# A nanobody against the toxin CcdB

Target, CcdB from Alphaproteobacteria: MARFDVHRDRDGSLLLDVQTDSLPYLAIRLMVPLFAIEVAPHPLIATLNPVFQFAGGEVAMMTQYAGAVPQKVLGPVLGSLAAEACAIGRALDMLITGI

Starting nanobody: QVQLVESGGGLVQPRGSLRLSCAASGFTGTPAYMSWYRQAPGKEREMVSTIIPRYGVTNYSDSVKGRFTISRDNAKNTVYLHMNSLKPEDTAVYYCNARTEDGEPWGQGTQVTVSS

This is the structural model for those sequences.
């Protein structure tokens, strides 16, 4: 389990792990849902809701829907968006600080 | 095994109204989202509307905004598409789709025909 891992949740959602690797033993992870671009809520706000390629399609990071998820209920890791760390970081900064 | 069954299609006059239903069975829990798509003859299937129950969010294509409303009955695990001010270009087969833990099932489709 690592930051930027993408998990499947029990409802079939894709969840992006945005919690720092410096806090590995917390029982709760901060997760952000990823929605297929065609079903994502609109309008998308460019810095807040970046679009990434994942698993052969485009997904939108719905940063404003971030939530706490108990580590024990997270599903399997389907891949990682570590290569998108800068865009993910900017989205979180936009949500939290407005910068 | 999750199954989706659409109903409520039919022939309707322009400016008329119709309500489509999509009943889910063989599924426990709430799907990540449920969507209505449509496909007219010779055209690609297109998203019409989506509901995302966890966040209470609905989404609509530009072609149906203000005329169609998606809603969900949480108790019955059923999604509705309320179609108002219908136009001949709304004629299509309407399909229900859901994202679940077991995959993305599709319904069989229900025909909506708006007479010209």
């Amino acid at each position: 389990m690592a930051r930027f891992d993408v998990h499947r949740d029990r409802d079939g959602s894709l969840l992006l792990d945005v919690q720092t690797d410096s806090l590995p033993y917390l029982a709760i992870r901060l997760m952000v849902p990823l929605f297929a671009i065609e079903v994502a809520p609109h309008p998308l706000i460019a810095t807040l809701n970046p679009v990434f390629q994942f698993a052969g399609g485009e997904v939108a990071m719905m940063t404003q829907y971030a939530g706490a998820v108990p580590q024990k209920v997270l599903g399997p890791v389907l891949g990682s968006l570590a290569a998108e760390a800068c865009a993910i970081g900017r989205a979180l900064d936009m949500l939290i600080t407005g910068i | 095994q999750v199954q989706l069954v659409e109903s409520g299609g039919g022939l309707v006059q322009p400016r008329g109204s119709l309500r489509l239903s999509c009943a889910a069975s063989g599924f426990t829990g709430t799907p990540a989202y449920m969507s209505w798509y449509r496909q007219a003859p010779g055209k690609e299937r297109e998203m019409v509307s989506t509901i995302i129950p966890r966040y209470g969010v609905t989404n609509y294509s530009d072609s149906v905004k203000g005329r169609f409303t998606i809603s969900r009955d949480n108790a019955k695990n059923t999604v509705y598409l309320h179609m108002n001010s219908l136009k001949p270009e709304d004629t299509a087969v309407y399909y229900c789709n859901a994202r679940t833990e077991d995959g993305e099932p599709w319904g069989q489709g229900t025909q909506v025909t708006v007479s010209s």

On the target, the site spans a charged strand and turn from Arg8 to Ser13, a hydrophobic patch around Pro33, Phe35 and Tyr65, and a short helix and loop from Glu38 to His42. The nanobody starts with CDR1 against the turn and CDR2 across the patch and loop. Numbering is sequential along each chain, without an antibody scheme.

Every structure and binding verdict here comes from computation, not experiment. Each round alters the working design, meaning the best so far, and is judged against it.

## The hydrophobic patch and the charged turn

Round 1 is Ile52Phe + Glu101Tyr. In CDR2, Ile52 rests on the target's Phe35 and Pro41, while Glu101 in CDR3 only grazes target Arg8, Arg10, Asp11 and Gly12. The variant is predicted to bind more avidly and becomes the working design. Phe52 meets target Phe35 and Val39, and Tyr101 lies against target Arg8 and Arg10. Nearby, binder Val57 reaches target Tyr65. Aromatic rings suit both greasy surfaces and arginine side chains, so either change could be responsible.

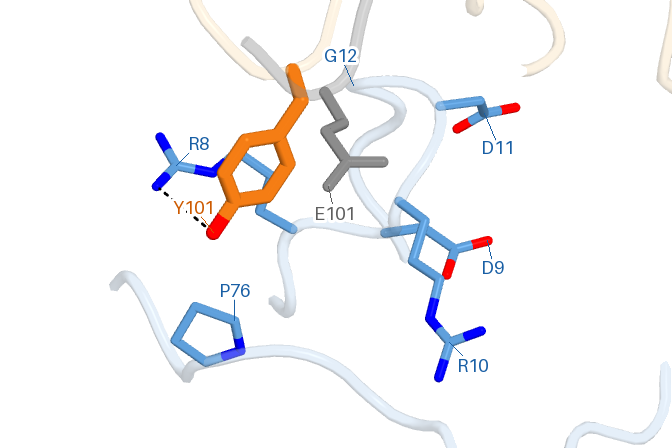
Glu101Tyr beside target Arg8, Arg10 and Asp11, with the old side chain gray, the new one orange and the target blue. Throughout, dashed lines are the polar contacts of just the one model drawn; the description keeps to bonds found in a majority of the models.

Round 2 is Ala32Pro + Phe52His. Ala32 in CDR1 nestles against target Asp11, Gly12 and Ser13, with a backbone-to-backbone hydrogen bond to Asp11; Phe52 covers target Phe35 and Val39. Per the model, the pair probably impairs recognition severely, and no reliable binding mode emerges. Proline cannot donate a backbone hydrogen bond and histidine is more polar than phenylalanine, so both are suspects.

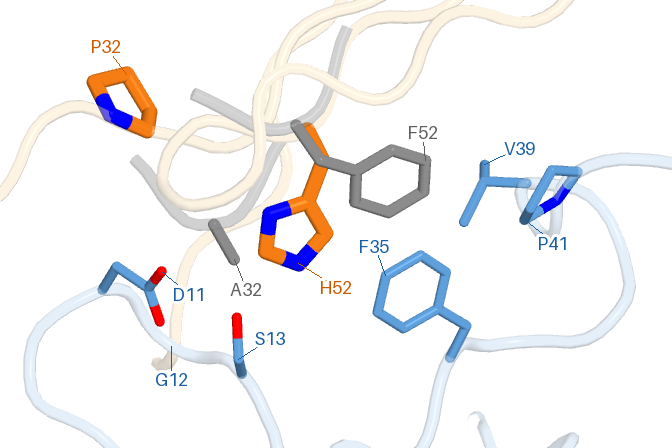
Ala32Pro + Phe52His near target Asp11, Ser13, Phe35 and Val39.

Round 3, Thr50Asn + Tyr101Asn, replaces a CDR2 contact with target Val39 and the ring against target Arg8 and Arg10. In silico, affinity declines. Asn50 hydrogen-bonds to the target's Val39 backbone and Asn101 to its Arg8, but binder Asn59 loses its bonds to the backbone of target Val39 and Ala40. The new polar contacts apparently do not repay the lost packing and bonds.

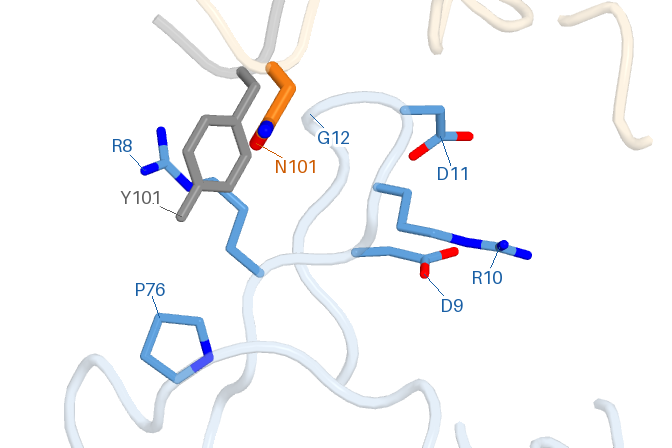
Tyr101Asn beside target Arg8 and Arg10.

Round 4 is Val57Tyr + Asn59Ile, both in CDR2. Val57 touches target Pro41 and Tyr65; Asn59 touches Pro41 and makes those two backbone bonds. Predicted engagement fades sharply, leaving no trustworthy pose. Isoleucine's side chain cannot hydrogen-bond, and tyrosine may be too bulky, but the effects cannot be separated.

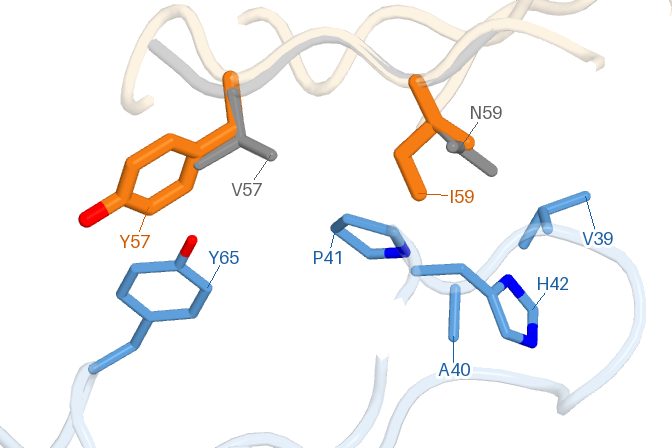
Val57Tyr + Asn59Ile laid onto the earlier design's pose, near target Val39, Ala40, Pro41 and Tyr65.

Round 5, Tyr101His, changes only the ring on target Arg8 and Arg10. The variant is expected to lose much of its affinity, and it cannot be placed with confidence. A smaller ring may cover the arginines poorly, although size does not explain why the Asn101 variant fared less badly.

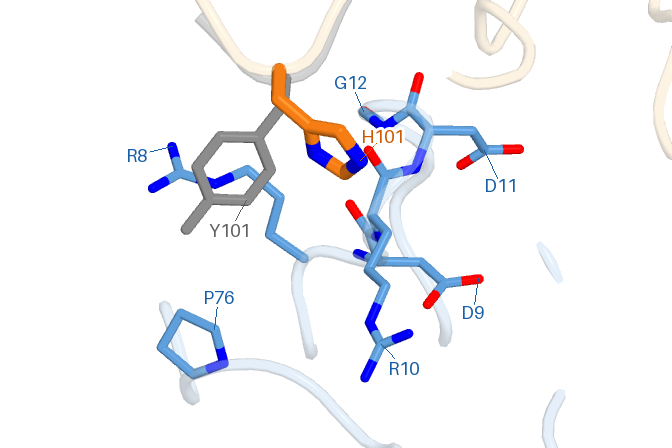
Tyr101His laid onto the earlier design's pose, beside target Arg8 and Arg10.

Round 6, Ala32Val + Phe52Glu, alters the alanine at the target's Asp11 turn and the ring on its Phe35 and Val39. Modelled binding falls far short of the working design, with no convincing complex. A branched residue may crowd the turn, and a carboxylate would be costly to bury on the patch.

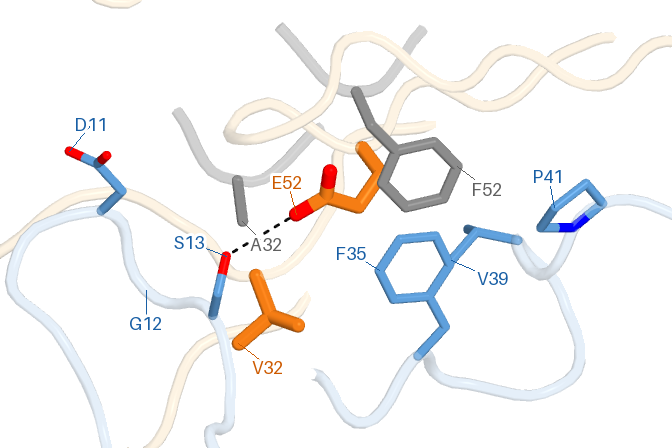
Ala32Val + Phe52Glu near target Asp11, Ser13, Phe35 and Val39.

## Around the target's Val39

Round 7 is Tyr33Met + Thr50Ser, at two binder residues that press on target Val39. The variant is predicted to bind far less avidly. Met33 finds no stable partner, and Ser50 hydrogen-bonds to the Val39 backbone instead of packing. Stripping the cover from this valine is the probable cost.

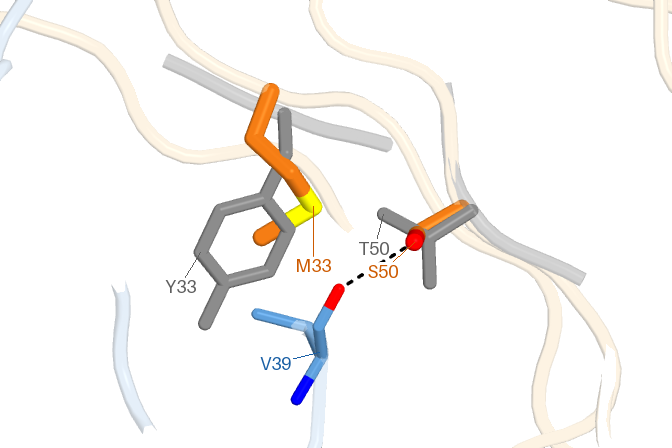
Tyr33Met + Thr50Ser around target Val39.

Round 8, Thr50Ser + Phe52Ile, again changes two neighbours of target Val39, with Phe52 also lying on target Phe35. Per the model, this probably weakens recognition. Ser50 still touches Val39, but Ile52 keeps only Phe35, and binder Asn59 loses its bond to Val39 and its contact with target Pro41. The milder loss here suggests that removing Tyr33 mattered in round 7.

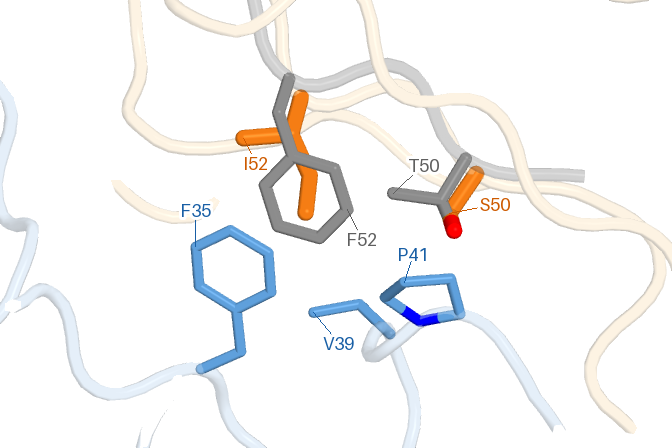
Thr50Ser + Phe52Ile near target Phe35, Val39 and Pro41.

## CDR1 at the turn, CDR2 on the patch

Round 9, Thr30Ser, trims a CDR1 residue that only brushes target Asp11. In silico, affinity is on par with the working design, which keeps threonine. Serine is just as peripheral, so the methyl group seems to contribute little.

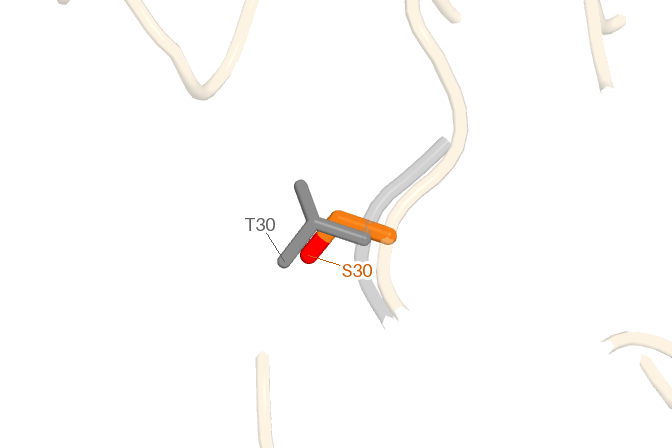
Thr30Ser, with no target residue close enough to be drawn.

Round 10, Ala32Arg, replaces the alanine tucked against target Asp11, Gly12 and Ser13. Predicted engagement drops steeply, and no credible pose remains. Arginine might seem a natural partner for the aspartate, but where two backbones meet this closely there is probably no room for it.

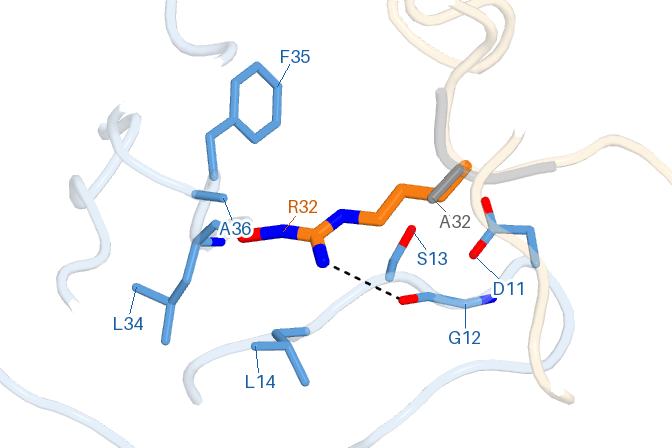
Ala32Arg among target Asp11, Gly12, Ser13 and Phe35.

Round 11 is Phe52Tyr + Thr58Val. Phe52 lies on target Phe35 and Val39, while Thr58 skims target Pro41. The variant is expected to lose affinity. Tyr52 keeps the packing, adds Pro41 and hydrogen-bonds to the target backbone at Val39 and Ala40. Val58 stays marginal, and binder Ala32 slips off target Gly12. These mostly richer contacts do not explain the decline.

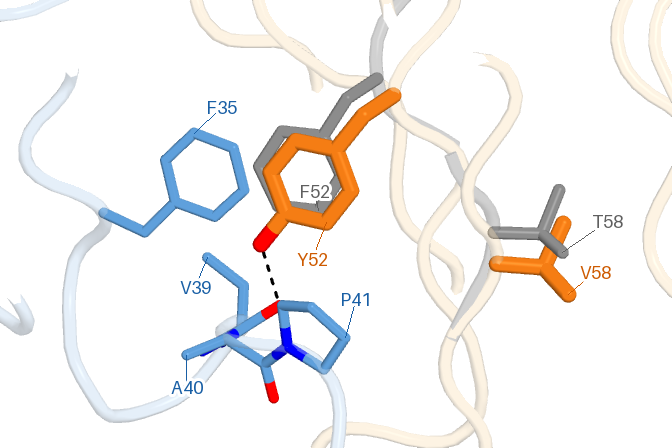
Phe52Tyr + Thr58Val near target Phe35, Val39, Ala40 and Pro41.

Round 12, Ala32Ser + Phe52Ile, revisits the residues on the target's Asp11 turn and on its Phe35 and Val39. Modelled binding underperforms the working design. Ser32 preserves the backbone bond but loses target Gly12, and Ile52 again misses Val39. Serine is seemingly small enough to keep the pose, and the shortfall could come from either change.

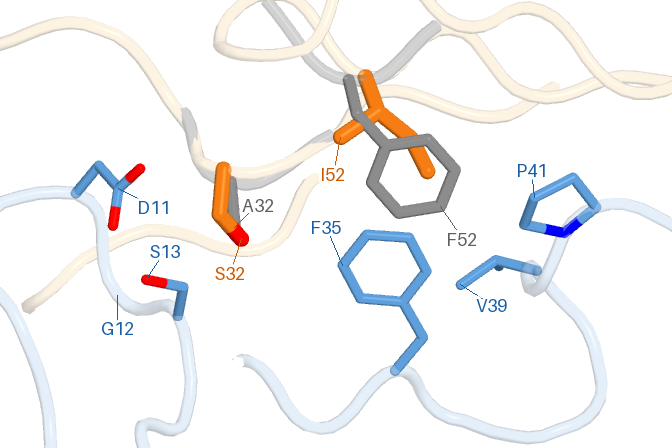
Ala32Ser + Phe52Ile near target Asp11, Gly12, Phe35 and Val39.

## The rim and the loop contacts

Round 13, Glu104Arg, reverses the charge of a CDR3 residue with no lasting target contact. The variant is predicted to bind more avidly and becomes the working design. Arg104 forms a salt bridge with target Glu38, framework Tyr37 hydrogen-bonds to the same glutamate, and binder Arg99 touches target Gly12. The gain could reflect these contacts or relief of repulsion between two acids.

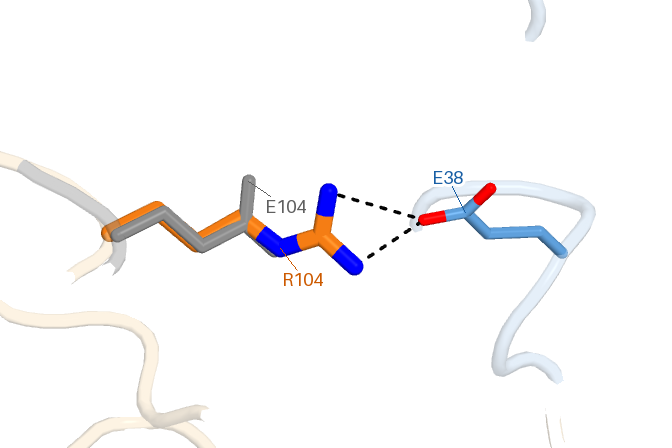
Glu104Arg beside target Glu38.

Round 14 is Val57Pro + Thr100Ile. Val57 sits on target Pro41 and Tyr65, and Thr100 in CDR3 is at the fringe of target Asp11 and Gly12. Per the model, recognition probably stays intact, and the pair is not adopted. Contacts are unchanged, with proline apparently supplying a compact nonpolar surface much like valine's.

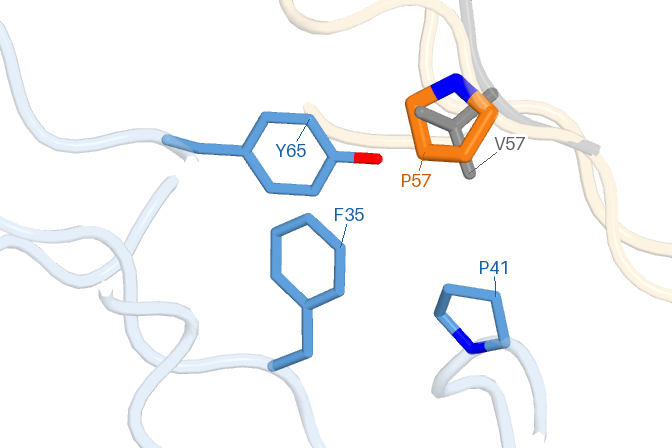
Val57Pro near target Phe35, Pro41 and Tyr65.

Round 15 is Ala32Tyr + Ser35Arg in CDR1. Ala32 fits against the target's Asp11 turn, and Ser35 hardly reaches target Val39. In silico, affinity falls far below the working design, without a dependable pose. Crowding at position 32 would fit the earlier rounds, though Arg35 may contribute.

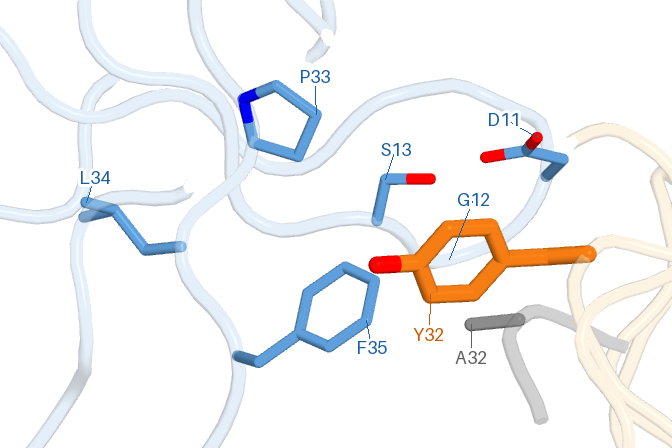
Ala32Tyr among target Asp11, Gly12, Ser13 and Phe35.

Round 16, Arg104Gln, replaces the salt-bridge partner of target Glu38. Predicted engagement remains about steady, and the working design keeps arginine. Gln104 has no persistent contact, and binder Tyr37 also lets go of Glu38. Since both bonds appear dispensable, round 13 probably gained mainly by removing the negative charge.

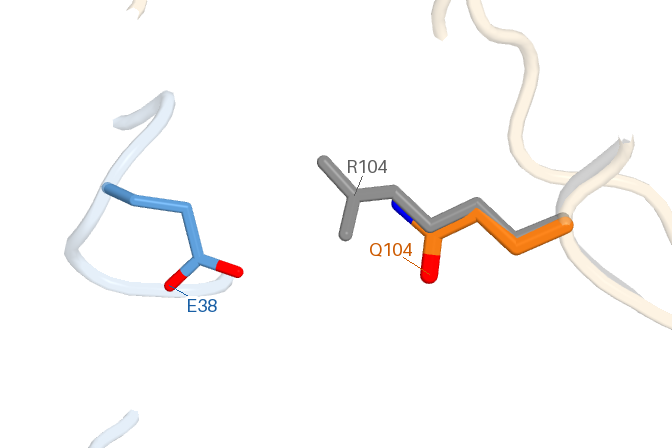
Arg104Gln beside target Glu38.

Round 17, Tyr55Gly, deletes the CDR2 ring that spans target Pro33, Phe35 and Tyr65. The variant is expected to lose a great deal of affinity and has no well-defined binding mode. Glycine presumably leaves the patch uncovered and may also loosen the loop.

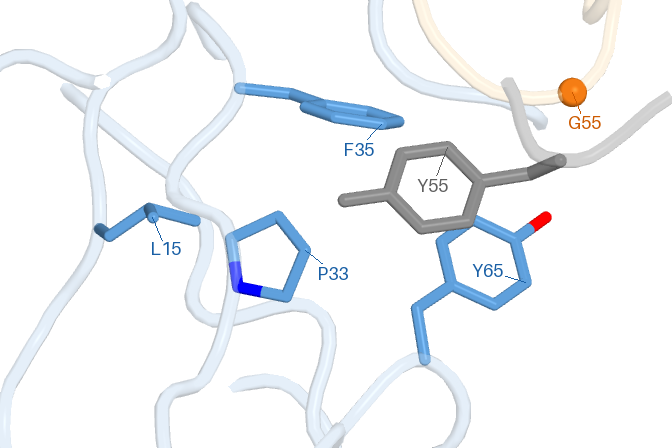
Tyr55Gly near target Leu15, Pro33, Phe35 and Tyr65.

## What this surface wants

The best design carries Ile52Phe + Glu101Tyr + Glu104Arg. It is predicted to bind far better than the start, with moderate confidence in the modelled interface.

Its sequence: QVQLVESGGGLVQPRGSLRLSCAASGFTGTPAYMSWYRQAPGKEREMVSTIFPRYGVTNYSDSVKGRFTISRDNAKNTVYLHMNSLKPEDTAVYYCNARTYDGRPWGQGTQVTVSS

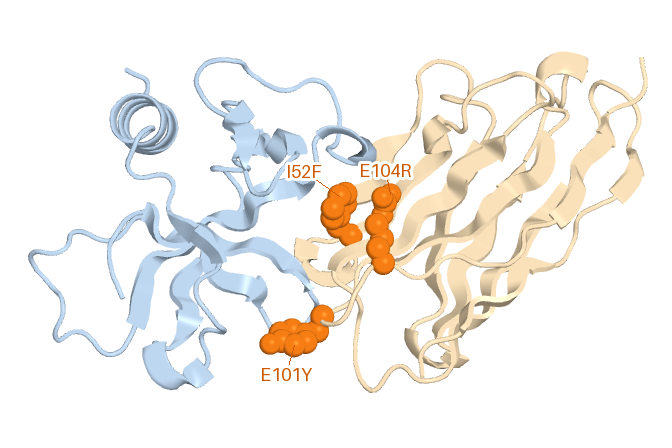
The whole final complex, with the target pale blue, the nanobody pale orange and side chains that differ from the start as orange spheres.

The predictions favor aromatic cover: binder Tyr55 on target Pro33, Phe35 and Tyr65, Phe52 on target Phe35 and Val39, and Tyr101 on target Arg8 and Arg10. Single changes support Tyr55 and Tyr101 directly. Paired changes support Phe52, along with Tyr33 and Thr50 around target Val39, a compact residue at binder 57, and Asn59 bonding to the target backbone. Binder Arg54 pairs with target Asp9 and Asp11 but is untested.

Binder position 32 does best as alanine, small enough for the backbone to meet target Asp11. Position 104, near target Glu38, accepts arginine or glutamine, while the peripheral positions 30 and 100 tolerate the changes tried. The predictions argue against bulk at 32, an acid at 104, polar replacements on the hydrophobic patch, and trading good packing for extra hydrogen bonds.